Mutating a minibinder against a DUF306 protein

The target is a DUF306 domain-containing protein from Aeromonadaceae.

Target sequence: MTGTEWQVRDLNGMDVSGELPGSIGQAVGTLNFGDDGRLYGRAFCNGFHGGYLLLGDKLETTGMASTMMMCTPAQMEREQAMLDILGNGQRIEFNPAGELVIHAKDGRTLTAR

Starting binder sequence: DPRIEYEFELYKRRFRQILRAYRRDPDAYADDLRNAIRIFRALGRDNPEYADEVEDFLDRVLQ

This is the structural model for those sequences.
């Protein structure tokens, strides 16, 4: 899990791996889990960073912050969904395809490959 | 159009976040604010039915 740059493909059932026409900048979602407890990446519009703790499958995230670009509505919508899930992370699992699945406290999910 | 109104609310929310950041640290966020204003004015040009709302919003929040 650490040392891998995870590519976000799904946010709560919405496919976000596809191209965003007319997007500003690099409109992708990525996640990096540092062995120093840092969580960072791109959230479709802005870069973000924060802290994480993982005990077994239980995930806690803290101090989530991002830069402040204004992007397209599609990018900002994806950004909000991603950062909401990360900020409310509760647990992780790996699906049969070996993808990372993050479950938020409210039941929303993020899937990354 | 409900979709355009929803998108406009997303733009307003981000604009307020940028403006808040700018007021705390103007040097760090001046370019972000300038770009946000440019985007809002383009919204008004591209969607004439919202042009007055755009200028009213900018007048209100930039006071």
């Amino acid at each position: 899990m650490t040392g891998t740059e995870w590519q976000v493909r799904d946010l709560n059932g919405m496919d976000v791996s596809g191209e965003l026409p007319g997007s500003i900048g690099q409109a992708v979602g990525t996640l990096n889990f540092g062995d120093d407890g840092r969580l960072y990446g791109r959230a479709f519009c802005n870069g973000f960073h924060g802290g994480y703790l993982l005990l077994g499958d239980k995930l806690e995230t803290t101090g989530m912050a991002s830069t402040m670009m204004m992007c397209t509505p599609a990018q900002m919508e994806r950004e909000q969904a991603m950062l909401d899930i990360l900020g409310n992370g509760q647990r992780i699992e790996f699906n049969p395809a070996g993808e990372l699945v993050i479950h938020a406290k409210d039941g929303r999910t993020l899937t990354a490959r | 159009d409900p979709r355009i109104e929803y998108e406009f609310e997303l733009y307003k929310r981000r604009f307020r976040q940028i403006l808040r950041a700018y007021r705390r640290d103007p040097d760090a966020y001046a370019d972000d604010l300038r770009n946000a204003i440019r985007i809002f004015r383009a919204l008004g040009r591209d969607n004439p039915e919202y042009a007055d709302e755009v200028e009213d919003f900018l007048d209100r929040v930039l006071q």

Every structure and binding outcome here comes from prediction rather than measurement.

The first variant, p.Arg14Gly, replaces a binder arginine that hydrogen-bonds to the target's Met69 backbone, lies against Met70 and Met76, and forms a salt bridge with Glu79. It is predicted to be strongly deleterious and is dropped. No reliable complex emerges, probably because glycine gives up all these side-chain interactions and loosens helix 1.

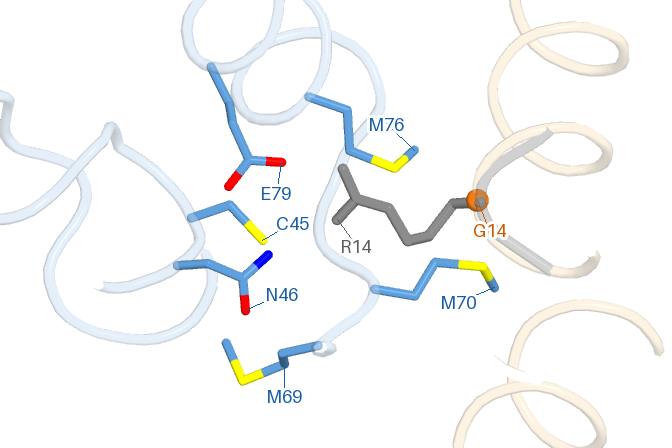
The p.Arg14Gly site, with the old side chain gray, the new residue orange, and target residues including Met69, Met70, Met76 and Glu79 blue. The close-ups each come from a single predicted structure, whose polar contacts are dashed; a bond that most other predictions lack is treated as absent in the text.

Also on helix 1, p.Tyr11Leu changes a tyrosine that touches target Met70, Pro73 and Met76. The variant is predicted to bind better and becomes the best design so far. Leucine keeps the same partners and may fit this nonpolar patch more comfortably than a bulky ring. Elsewhere, binder Ala21 takes over from Tyr29 against target Met68, and binder Phe40 loses touch with target Met70.

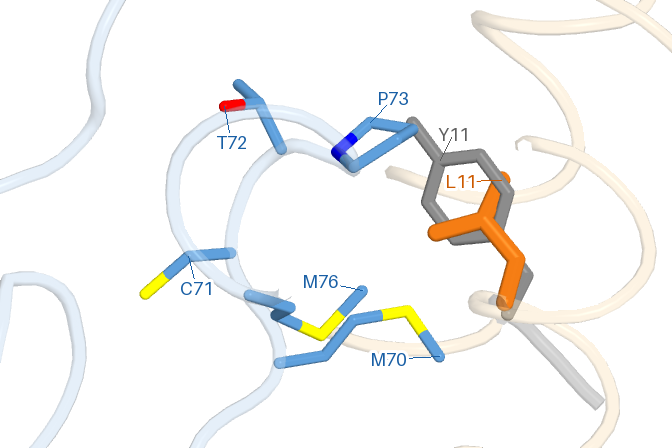
Mutation p.Tyr11Leu beside target Met70, Pro73 and Met76.

With p.Gln17Glu, a helix 1 glutamine resting on target Met68 becomes an acid. The change is predicted to be neutral, and Gln17 stays. Glutamate only grazes the methionine, suggesting that this contact contributes little.

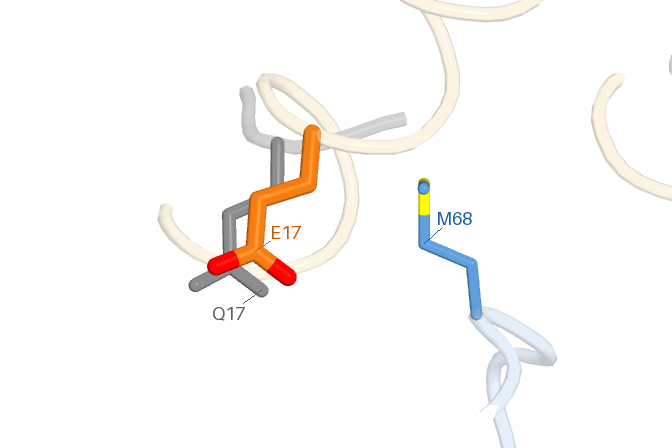
Mutation p.Gln17Glu beside target Met68.

On helix 2, p.Asp32Asn alters an aspartate with no consistent target contact. It is predicted to boost binding and is carried forward. Asparagine hydrogen-bonds to the target's Met68 backbone and leans on Met69. Its amide can donate a hydrogen bond, which charged aspartate cannot, and a neutral group probably sits more easily beside methionines.

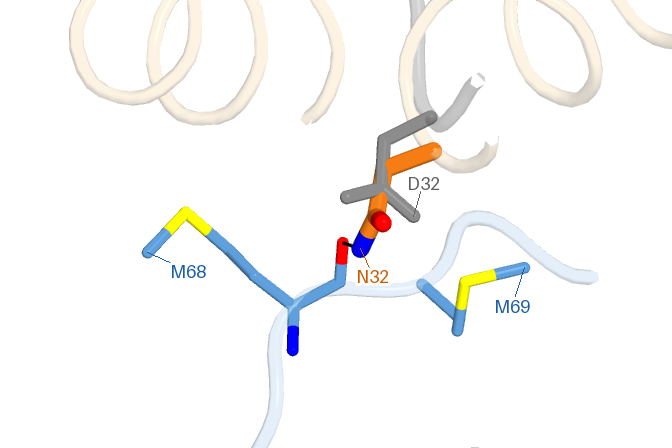
Mutation p.Asp32Asn with target Met68 and Met69.

The next variant pairs p.Leu10Phe with p.Ile39Val. Binder Leu10, on helix 1, touches target Glu77, while binder Ile39, on helix 2, meets target Ile24, Met70 and Cys71. The pair makes a much poorer predicted binder, and neither mutation is kept. The binder has no dependable placement. The ring may crowd the interface, or valine may leave a gap, but their effects cannot be separated.

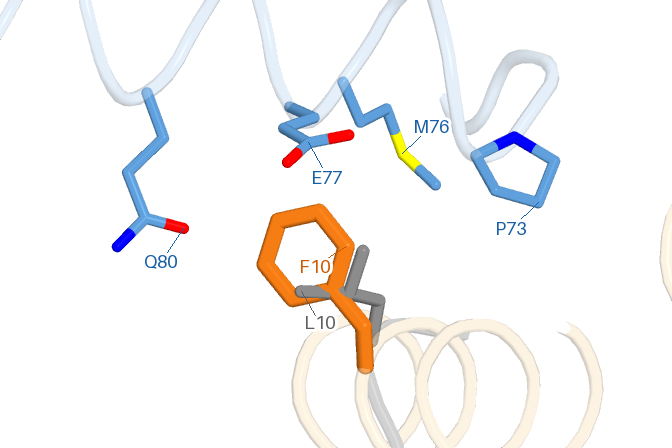
Mutation p.Leu10Phe with target Pro73, Met76, Glu77 and Gln80.

In the best design so far, binder Phe40 on helix 2 is back against target Met70, and p.Phe40Met exchanges its ring for a flexible chain. This is predicted to be beneficial and is retained. Methionine touches the same partner, so the contacts alone do not explain the gain, though it may adapt better to the available space.

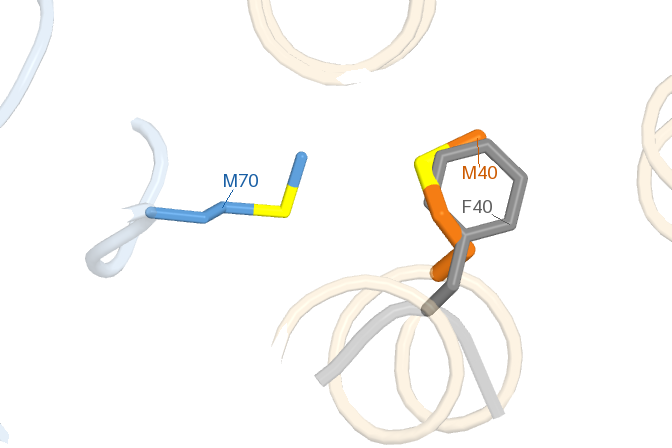
Mutation p.Phe40Met beside target Met70.

Farther along helix 2, p.Asp46Glu lengthens an acid that has no lasting contact with the target. Predicted binding is about the same, so Asp46 remains. Glutamate also stays clear of the target, and a lost contact between binder Ala21 and target Met68 has no evident cost.

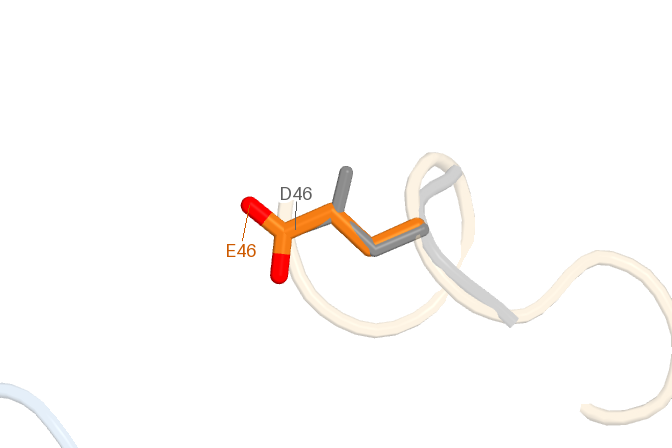
The p.Asp46Glu site, with no target residue near enough to draw.

Mutation p.Phe15Tyr adds a hydroxyl to a helix 1 ring that contacts target Met70. The variant is comparable by the score and is not adopted. Tyrosine only brushes the methionine, so the position seems to tolerate a looser contact, at least with an aromatic ring in place.

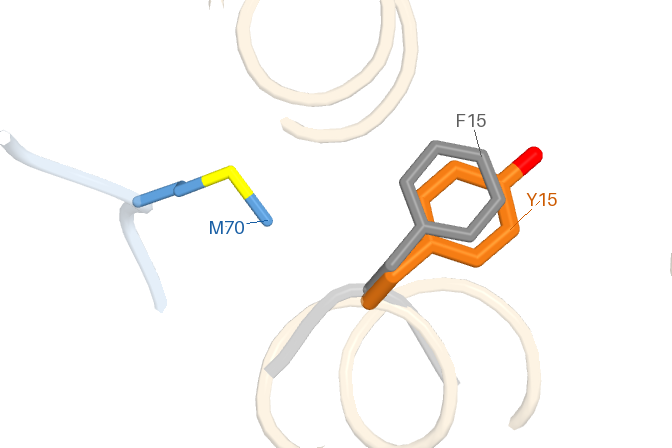
Mutation p.Phe15Tyr beside target Met70.

With p.Leu11Asp, an acid replaces the binder leucine lying against target Met70, Pro73 and Met76. It is predicted to diminish binding sharply, and Leu11 stays. Of those partners, aspartate keeps only Met70. The binder's Ile18 and Ala21 also leave target Met68, and its Asn35 loses a hydrogen bond to the target's Met70 backbone, although its Tyr6 gains one to target Glu77. Burying a charge against a nonpolar patch probably unsettles the wider interface.

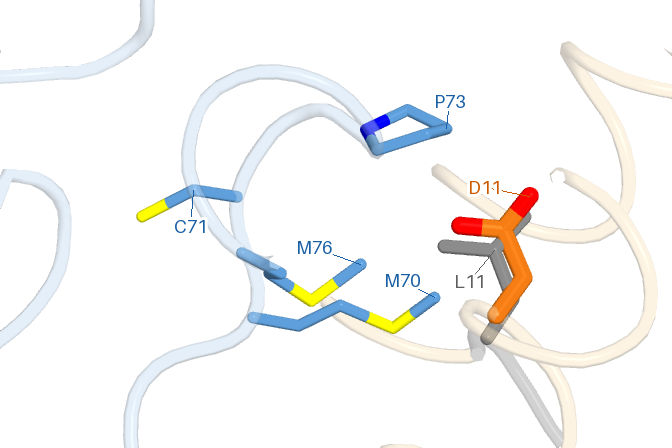
Mutation p.Leu11Asp with target Met70, Cys71, Pro73 and Met76.

On helix 2, p.Ala36Val enlarges an alanine that sits against target Met70. The variant is far inferior by the score and is discarded. It yields no convincing bound arrangement. There is probably room for only a methyl group here, and valine is also less suited to a helix.

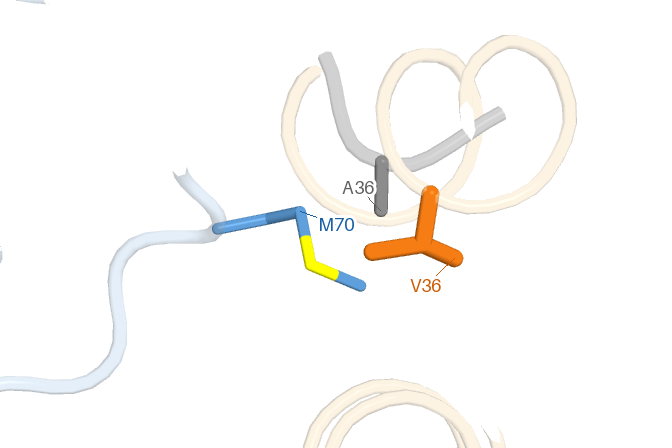
Mutation p.Ala36Val beside target Met70.

Mutation p.Leu10Tyr changes, on its own, the binder leucine touching target Glu77. The variant is predicted to bind much worse, so leucine is kept. Tyrosine reaches target Met76 as well as Glu77, which shows that extra contact need not help. The contacts offer no clear cause, but a poorly accommodated ring would also fit the earlier variant containing p.Leu10Phe.

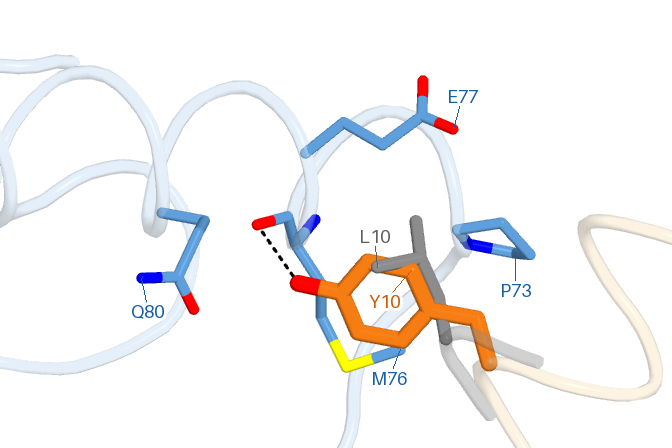
Mutation p.Leu10Tyr with target Pro73, Met76, Glu77 and Gln80.

Binder Ile18, on helix 1, spans target Met68 and Met70, and p.Ile18Leu moves its branch point. This is predicted to be deleterious and is not carried forward. Leucine holds only target Met68, which binder Ala21 no longer touches. Since the two side chains are alike in size and hydrophobicity, shape is the likely difference.

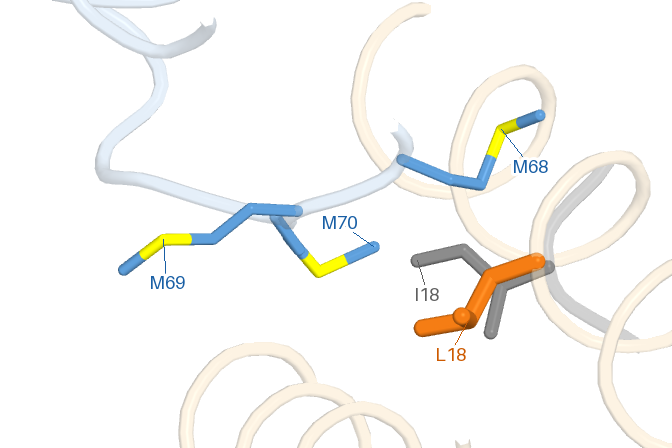
Mutation p.Ile18Leu with target Met68, Met69 and Met70.

Another variant combines p.Ala21Leu and p.Val61Gln. Binder Ala21, on helix 1, touches target Met68, whereas binder Val61, on helix 3, has no regular target partner. The combination is superior by the score, and both mutations enter the best design so far. Leu21 rests on target Met68, now joined by binder Arg14 and Gln17, while Gln61 stays off the interface. Fuller packing around the methionine is a plausible reason, but neither mutation is tested alone.

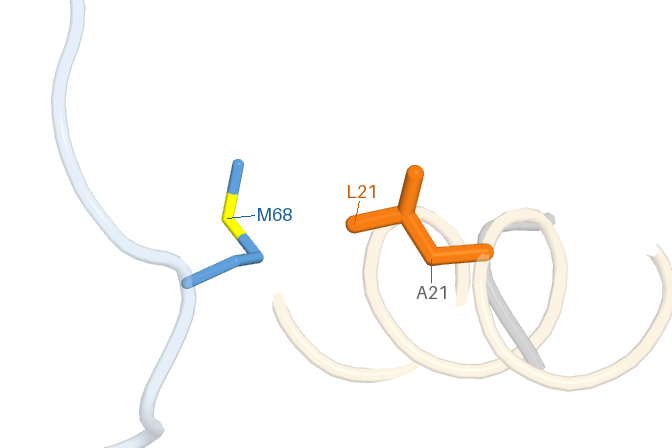
Mutation p.Ala21Leu beside target Met68.

Within helix 1, p.Leu10Pro and p.Gln17Phe together replace a leucine now touching target Pro73 and Glu77 and a glutamine touching target Met68. They are predicted to diminish binding greatly and are dropped. Phenylalanine keeps the glutamine's partner, but proline merely skims target Met76. Binder Arg3 loses its salt bridge to target Glu77, and binder Glu7 and Ile18 part from target Pro73 and Met68, respectively. Proline may distort the helix, though a contribution from phenylalanine cannot be excluded.

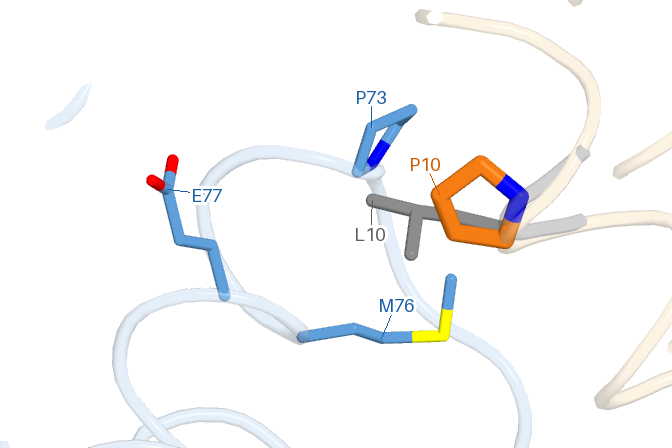
Mutation p.Leu10Pro with target Pro73, Met76 and Glu77.

Mutations p.Leu11Glu and p.Ile39Val jointly alter the binder leucine against target Met70 and Pro73 and the isoleucine against target Ile24, Met70 and Cys71. The result is a far poorer predicted binder and is set aside. No trustworthy complex is obtained. An acid at binder position 11 is a likely burden, as with aspartate, but p.Ile39Val appears only in unfavorable pairs and may share the blame.

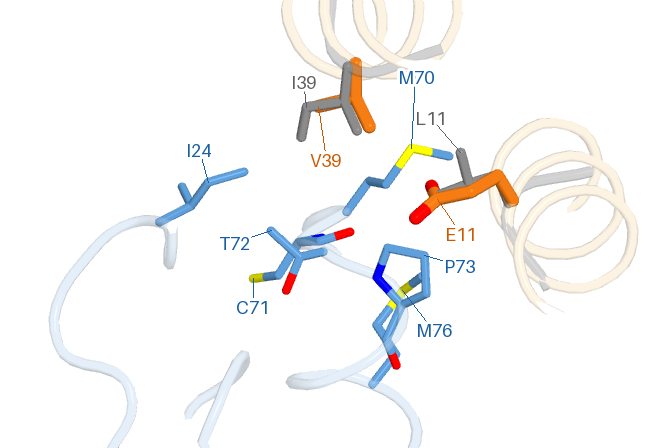
Mutations p.Leu11Glu and p.Ile39Val laid onto the earlier design's pose, with target residues including Ile24, Met70, Cys71 and Pro73.

Mutation p.Leu21Val shortens the helix 1 leucine resting on target Met68. It is predicted to be neutral, and Leu21 stays. Valine scarcely reaches the methionine, and binder Arg14 loses its contact there too. This cautions against crediting the earlier paired gain solely to packing around target Met68.

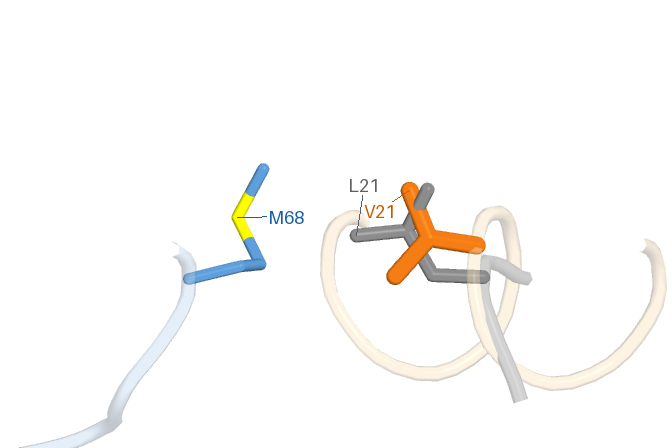
Mutation p.Leu21Val beside target Met68.

The best design overall carries p.Tyr11Leu, p.Ala21Leu, p.Asp32Asn, p.Phe40Met and p.Val61Gln. It is predicted to bind far better than the start, and its interface is modelled with confidence.

Final binder sequence: DPRIEYEFELLKRRFRQILRLYRRDPDAYADNLRNAIRIMRALGRDNPEYADEVEDFLDRQLQ

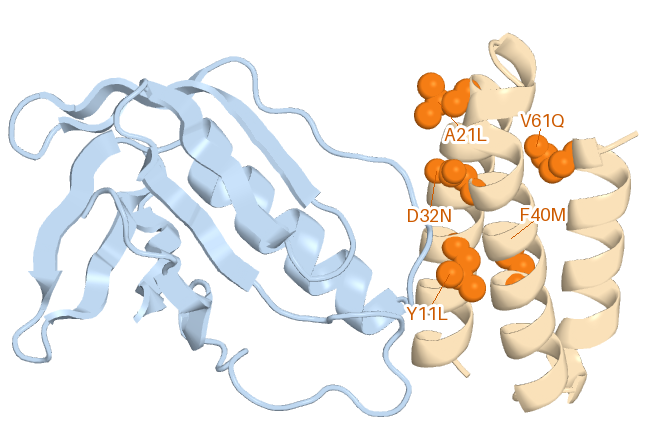
The whole final complex, with the target pale blue, the binder pale orange, and side chains that differ from the start as orange spheres.

The predictions favor a binder that surrounds target Met68, Met70 and Pro73 with closely fitted nonpolar side chains. On the binder, that means leucine at 11, isoleucine at 18, a small alanine at 36 and methionine at 40. Leucine is preferred at 10, and isoleucine is the safer choice at 39. Binder positions 15, 17, 21 and 46 tolerate the conservative changes tried.

The favored polar contacts include hydrogen bonds from binder Asn32, Arg14 and Asn35 to the backbone of target Met68, Met69 and Met70, respectively. Binder Arg14 also pairs with target Glu79, binder Arg3 and Tyr6 engage target Glu77, and binder Arg13 reaches target Gln80. In the binder, the predictions argue against glycine at 14, an acid at 11, valine at 36, leucine at 18, and tyrosine, or probably phenylalanine or proline, at 10.